Nanobody design against a TetR family regulator

The target is a TetR family transcriptional regulator from Pseudonocardiaceae.

Target sequence: MQIKREFADGLGLTPTEAARRAQIIDATIEVIAEFGYARTSFARIIARAGLSSTRMISYHFTDKTELITATLLALIDDHDRFVTERSPMDHDRAAMLRSVLTAEIDYLASEPKAASALTEIAGNARDSDGSPLFEVVVYDLRVGRLARQLTQGQREGVFGAFDAEIMARAIRATVEDIAQRLSGDPGLDLRHHAAEITALFARATSPG

Starting nanobody, numbered sequentially like the target: EVQLVESGGGLVQAGGSLRLSCVASGITYSMPYMAWYRQPPGNERDWVATIKGDKTEYADSVKGRFTVSRDNAKNTLYLQMNSLEPEDTATYYCWDGFNYIWGQGTLVTVSS

Folding the sequences together gives this model.
């Protein structure tokens, strides 16, 4: 994954600062994807980035929480751009839902380290009291956005009657199961899964 | 939490122009997929224009008269409306295609 200049410009960074932060974030993604969230350390990150000292990380990020927050925001931005590139310009809500499902599965194949890191942070990041660190953002990313899309389609008569949040959770759970199975079986037929899941939820959301 | 707030609506005579703004708050990254919709009185919400990355697309009824644009530094989406006609009278809504949320709307009334 490559951090975009527009994202860094929004933070008010010089080009040199932006480049170093992007290097550290990219290494962080790789370390999280390889070792998991809990075993991610500044020492592992500097080794992956080819940097000489953990001070090079702490110059840009006060602590692990700040680095993980910046990493999560970069991952979300990258995922959103990936989905946008594949989104239809027309406004058929059924077509938009199929596009999102297909793009989610394609993302797993195209950006496996980024997808793994996002899942690790979402599931395992905790503050010092053990509470989930990004609970609101994670909920919205996994469930909230999709529930709103389904609700809008229901209002338009494109989708049938169902609990939109429960449907969104069912869809998300299915995608996450595919992601977990892919990690244990790189030969999993993702094209087949995308076709089957898209057909399943097209039928489940149909008005009737 | 992302919030969208439209402004710039009002009363204008046929043939006139207005520029609508939609300011996004609560998100610190770009707005790569945005759209304008409108809801004429007593009717359903109709698509008007989309901006996705560097690409734009328009409904046939507004093509050549309306222009959508974005200023990422200000987190603002614009709709420039020229050669307005009474049939353009509607509440105009900003829509965020990532978060799937709507603004509150701004009313445009075009008088003959």

No experiment stands behind the structures or binding outcomes described here; all are computed predictions.

1. What happens when the starting nanobody receives K52T in CDR2 and F98W in CDR3? Prediction: the design is expected to be a weaker binder. Originally, K52 rests against target T84 and M89 and hydrogen-bonds to the backbone of S87, while F98 lies against target D80. The variant has no reliably modelled placement, and neither replacement can be blamed individually. The starting design remains the incumbent, the best so far.

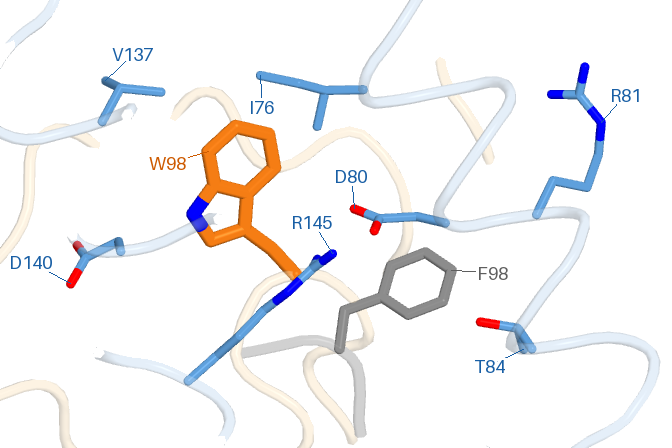
F98W near target D80, T84 and R145, with the old side chain gray, the new one orange and target residues blue. In every panel, a dashed line is a polar contact in that particular model; the text counts only contacts that most of the models share.

2. How does Y29N in CDR1 compare with the incumbent? Prediction: affinity is higher. The tyrosine touches target F7, whereas the asparagine sits against target D77 and hydrogen-bonds to D80. Binder Y100 also gains contact with target R148. A small amide able to donate hydrogen bonds plausibly suits this acidic stretch of helix. Y29N is carried forward.

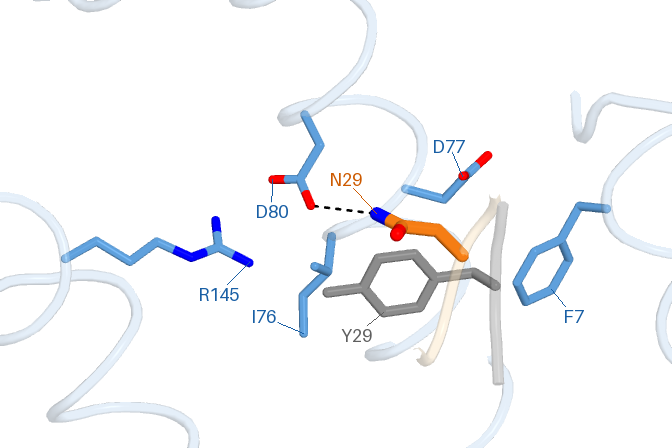
Y29N with target F7, D77 and D80.

3. What follows from S30L and P32L, both in CDR1? Prediction: the calculation strongly disfavors the pair. In the incumbent, S30 hydrogen-bonds to target R81 and P32 leans on target T84. With the leucines, no dependable binding arrangement emerges. Losing the hydroxyl or adding greasy bulk beside a polar surface could be responsible, but the two effects are not separated. Both replacements are dropped.

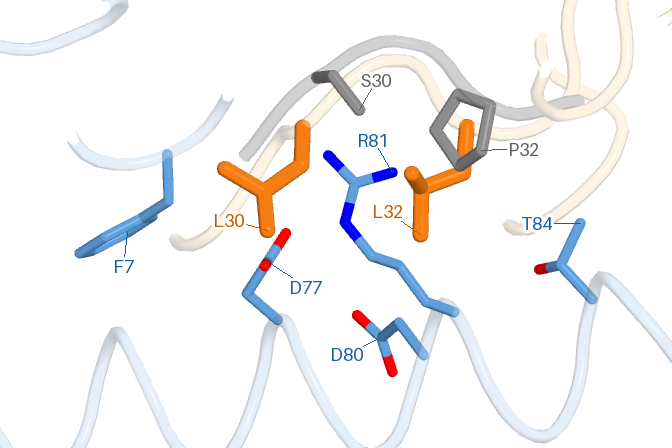
S30L and P32L near target D80, R81 and T84.

4. What does K52Y do in CDR2? Prediction: this design is expected to be a much weaker binder. The incumbent's lysine lies along target T84 and M89 and hydrogen-bonds to the backbone of T84 and S87. The tyrosine variant cannot be placed with confidence. A broad, rigid ring may fit poorly where the target helix gives way to a loop. K52 stays.

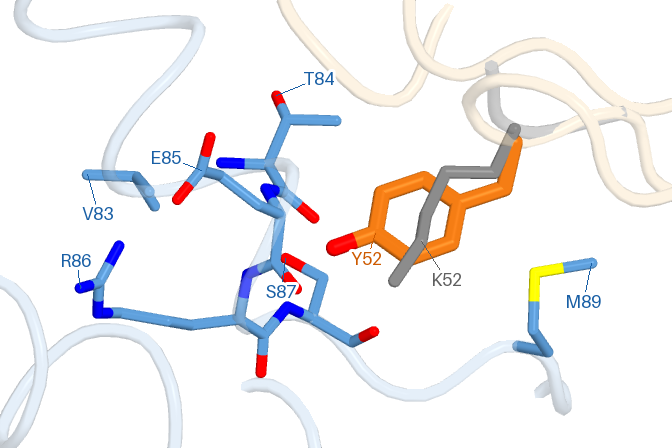
K52Y laid onto the earlier design's pose, beside target T84, S87 and M89.

5. How does E57V in CDR2 fare? Prediction: it underperforms badly in silico. Binder E57 lies against target M89, and with valine the model finds no trustworthy pose. Valine might seem a natural partner for methionine, so that contact alone does not explain the result. The incumbent keeps E57.

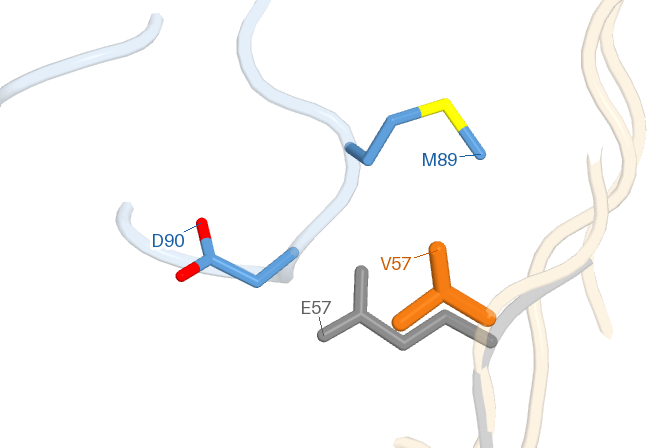
E57V beside target M89 and D90.

6. What is the effect of N99E in CDR3? Prediction: affinity is lower. The asparagine hydrogen-bonds to target R145 and, through its backbone, to R148. Glutamate instead forms a salt bridge with R148, and the nanobody shifts. Binder V2, T28 and Y33 gain contacts with target R148, D140 and M89, respectively, while binder Y33, Y37 and W47 lose theirs with target M96, R93 and H91. The new charge pair apparently fails to repay the wider disruption, and N99 is retained.

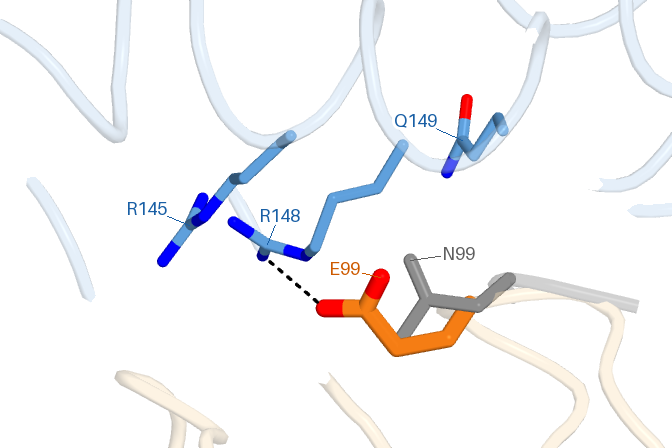
N99E with target R145, R148 and Q149, the old binder laid onto the new pose.

7. What comes of combining T28E in CDR1 with I101Q in CDR3? Prediction: the combination is heavily disfavored by the calculation. Binder T28 touches target L73, and binder I101 rests on target R148. The variant's position on the target is uncertain. A charge beside leucine and the loss of isoleucine's hydrocarbon surface are both plausible costs, though neither is isolated. The incumbent is unchanged.

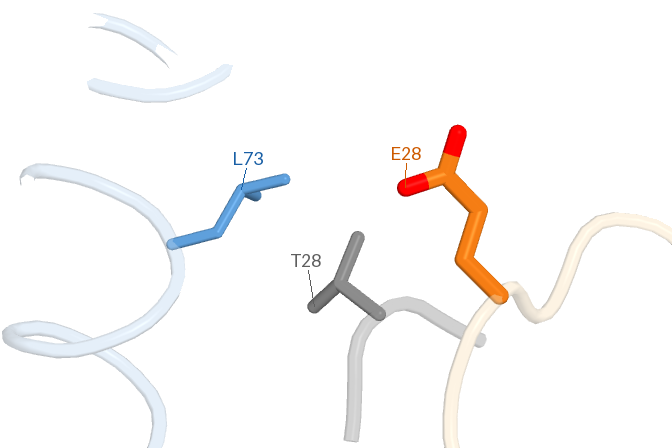
T28E beside target L73.

8. How does the design respond to Y33S in CDR1? Prediction: affinity is far lower. The tyrosine contacts target T84 and M96 and hydrogen-bonds to the backbone of P88. Serine yields no convincing model of the complex. It also has a hydroxyl, but is probably too short to reach that loop backbone. The replacement is discarded.

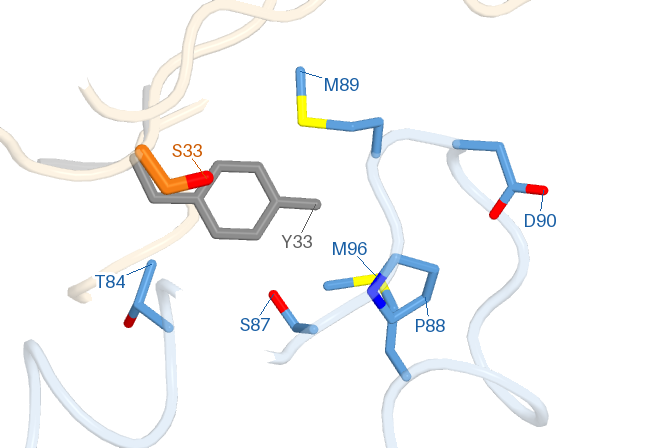
Y33S with target T84, P88 and M96.

9. What does F98Y change in CDR3? Prediction: the design underperforms the incumbent in silico. Phenylalanine touches target D80, V83 and R145, whereas tyrosine keeps only D80. Binder K52 gains a hydrogen bond to the backbone of target E85, but binder W95 loses contact with target Q152. In this setting the added hydroxyl finds no partner and may unseat the ring. F98 stays.

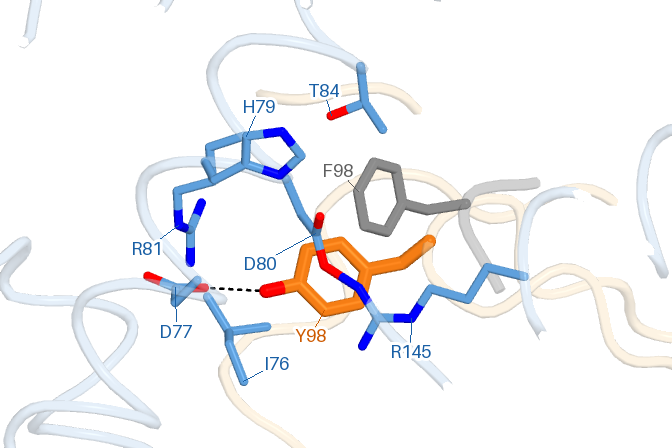
F98Y near target D80, T84 and R145.

10. Where do T28I and P32N in CDR1 leave the design? Prediction: it is expected to be a stronger binder. Position 28 trades target L73 for I76 and V137, a nonpolar patch that should suit isoleucine. At position 32, proline's contact with target T84 gives way to an asparagine that lies against R81 and hydrogen-bonds to it. Either could account for the gain, and both enter the new incumbent.

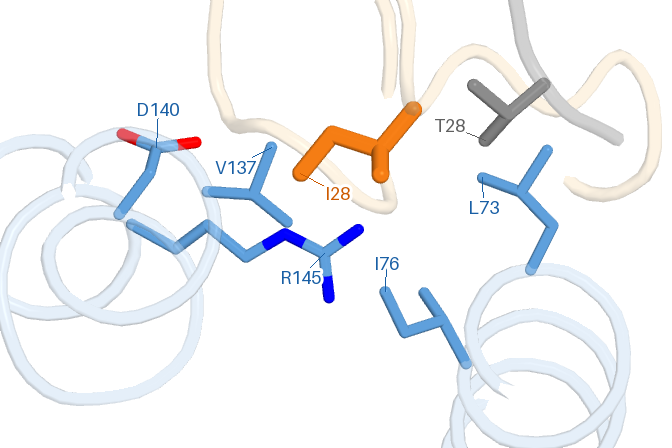
T28I with target L73, I76 and V137.

11. How does I101S in CDR3 compare? Prediction: the calculation disfavors it. Isoleucine sits against target R148, which serine hardly reaches. Binder Y37 gains a hydrogen bond to target H91, evidently without making up the difference. Arginine has a long hydrocarbon stem, and a sizeable nonpolar neighbor probably covers it better. I101 is kept.

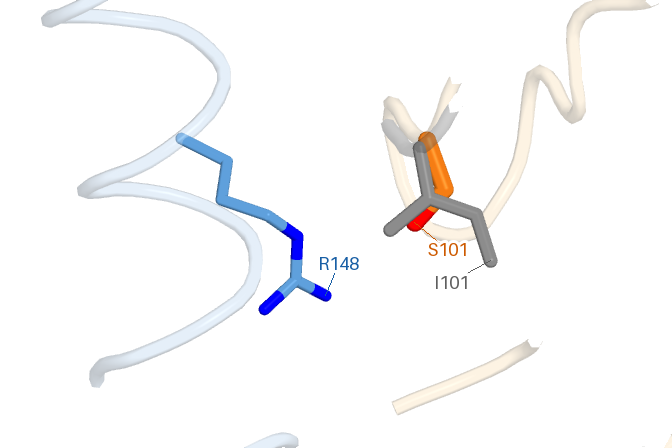
I101S beside target R148.

12. What results from F98L in CDR3? Prediction: this design outperforms the incumbent in silico. Phenylalanine now contacts target D80 and T84, while leucine contacts only D80. Elsewhere, framework residue W47 of the binder gains a hydrogen bond to target H91. The local contacts do not explain the improvement, although leucine may let the nanobody settle a little differently. F98L is carried forward.

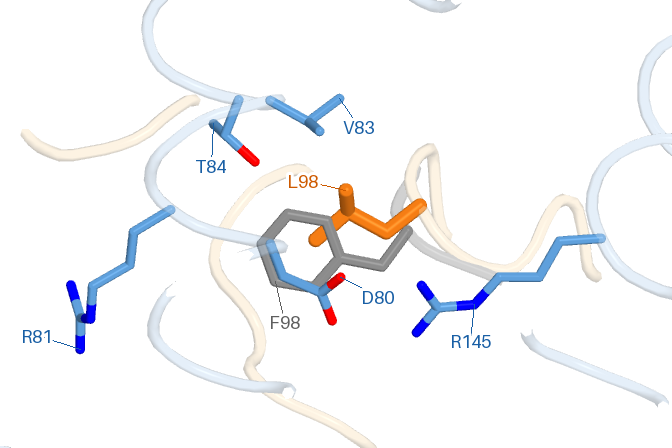
F98L with target D80, T84 and R145.

13. What do I27P and N32Y in CDR1 do together? Prediction: affinity is essentially unchanged. Binder I27 touches target L73, but proline has no consistent partner. Tyrosine at 32 keeps the asparagine's hydrogen bond to target R81 and its contacts with R81 and T84, adding contact with D80 and a hydrogen bond to D77. At target H91, binder Y37 gains contact while W47 loses its hydrogen bond. Gains and losses may cancel, and the incumbent stands.

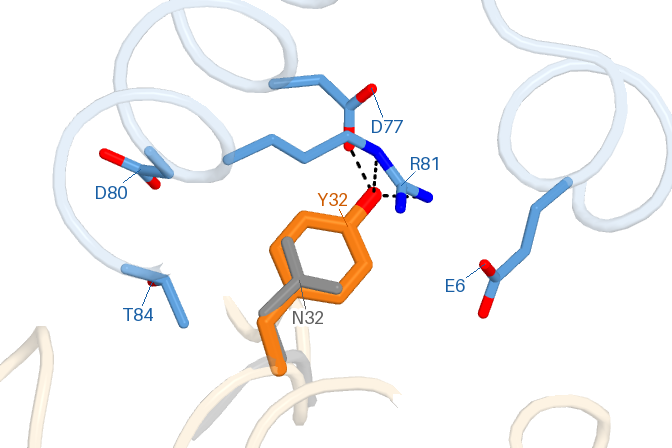
N32Y with target D77, D80, R81 and T84.

14. How do K52S in CDR2 and Y100H in CDR3 fare? Prediction: the design is about level with the incumbent in silico. Serine keeps the lysine's contact with target M89 and hydrogen-bonds to the backbone of T84 rather than S87. Histidine preserves the tyrosine's contact with target R148 and hydrogen bond to Q149, trades M96 for R145, and adds a bond from its backbone to R148. Binder Y33 loses contact with target M96, and binder W95 its hydrogen bond to target Q152. Similar polar interactions may explain the tolerance, but neither replacement is adopted.

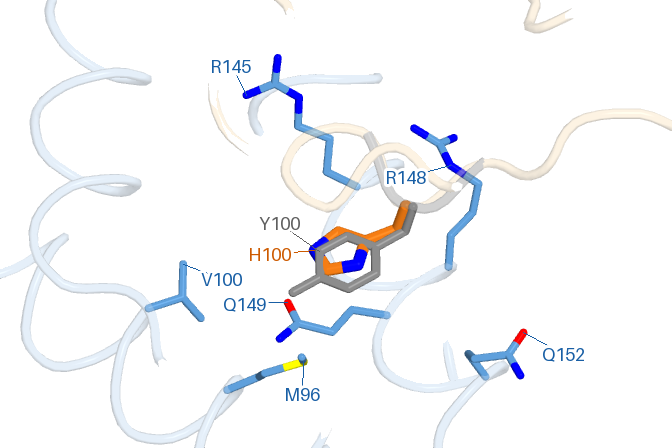
Y100H with target M96, R145, R148 and Q149.

15. What is the effect of Y33K in CDR1 together with G53R in CDR2? Prediction: the pair is favored by the calculation. Lysine gives up the tyrosine's contact with target M96, but keeps the hydrogen bond to the P88 backbone and adds one to S87. Glycine only grazes target T84, whereas arginine forms a salt bridge with E85. Binder T50 gains a hydrogen bond to the target M89 backbone, while binder Y37 and W47 lose theirs to target R93 and H91. Long, positive side chains seem to suit this region, though the credit cannot be divided. Both join the incumbent.

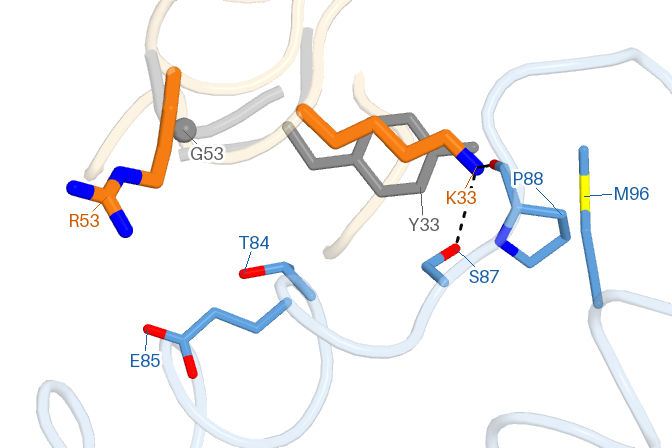
Y33K and G53R with target E85, S87 and P88.

16. What happens with L98Y in CDR3? Prediction: affinity stays about the same. Tyrosine retains the leucine's contacts with target D80, T84 and R145, and hydrogen-bonds to H79 and, through its backbone, to R145. Binder N32 gains a hydrogen bond to target D80, but binder N99 loses its own to R145. Tyrosine's cost in design 9 does not recur here, suggesting that its fit depends on the surrounding residues. L98 remains.

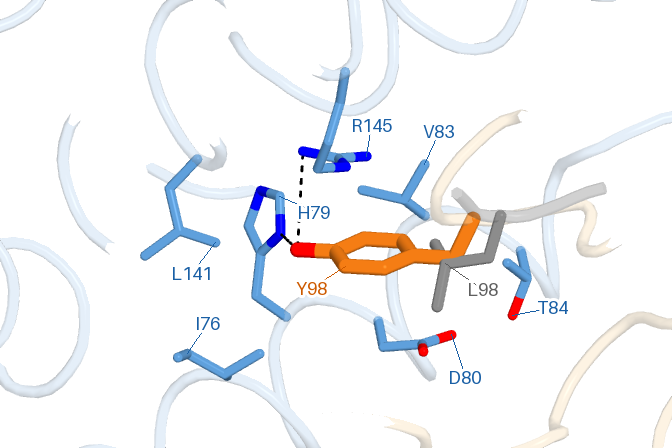
L98Y with target H79, D80, T84 and R145.

17. How does K33N in CDR1 compare with the incumbent? Prediction: it is expected to be a far weaker binder. Lysine hydrogen-bonds to target S87 and the P88 backbone, whereas asparagine only rests against T84. Binder K52 takes over bonds to both residues but loses its bond to the T84 backbone, and binder N32 and L98 lose contact with T84 too. As with serine in design 8, the side chain is probably too short. K33 is kept.

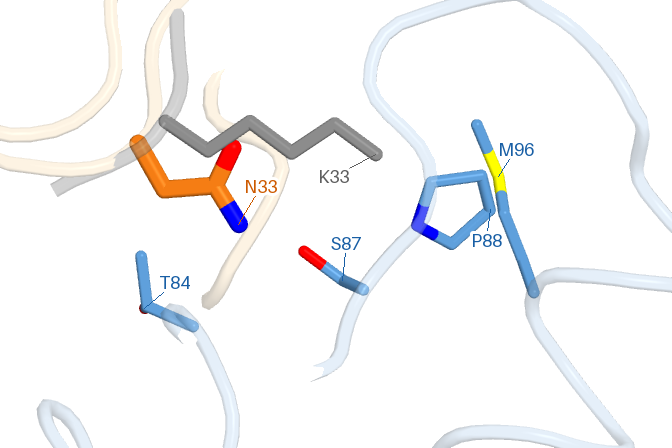
K33N with target T84, S87 and P88.

The best overall is design 15, which carries T28I, Y29N, P32N, Y33K, G53R and F98L. Its interface is modelled with confidence, and its predicted affinity is far higher than that of the starting nanobody.

Final sequence: EVQLVESGGGLVQAGGSLRLSCVASGIINSMNKMAWYRQPPGNERDWVATIKRDKTEYADSVKGRFTVSRDNAKNTLYLQMNSLEPEDTATYYCWDGLNYIWGQGTLVTVSS

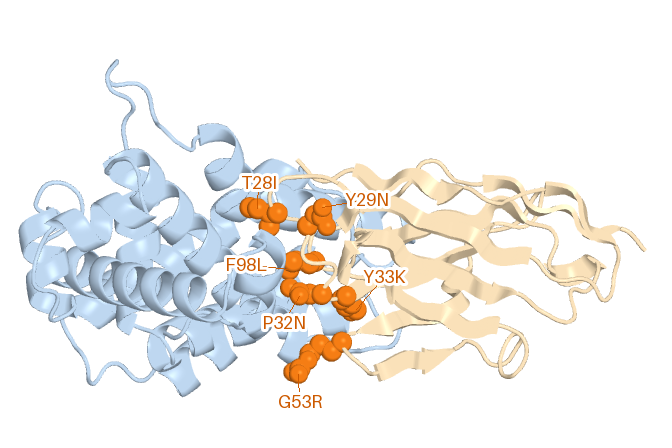
The whole final complex, with the target pale blue, the binder pale orange and side chains that differ from the start as orange spheres.

Along target T84 to M89, the predictions favor hydrogen-bond donors that reach the backbone. Binder position 33 does best with a long donor, lysine or tyrosine. K52 bonds to the same stretch, R53 pairs with target E85, and T50 and E57 lie against target M89. Framework residues Y37 and W47 of the binder meet target H91.

Near target D77, D80 and R81, the favored design has asparagines at binder positions 29 and 32, although neither keeps a steady hydrogen bond in the final model. It places nonpolar I28 against target I76 and L98 against D80, T84 and R145. Along the target helix bearing R145, R148, Q149 and Q152, the predictions favor neutral hydrogen-bonding residues at binder 99 and 100 and a nonpolar side chain at 101, with binder W95 and W102 also meeting Q152.

The calculations argue against short side chains at binder 33, tyrosine at 52, valine at 57, glutamate at 99 and serine at 101. The pairs K52T with F98W, S30L with P32L, and T28E with I101Q are disfavored too. An added hydrogen bond or salt bridge does not ensure higher predicted affinity, especially when contacts elsewhere are lost.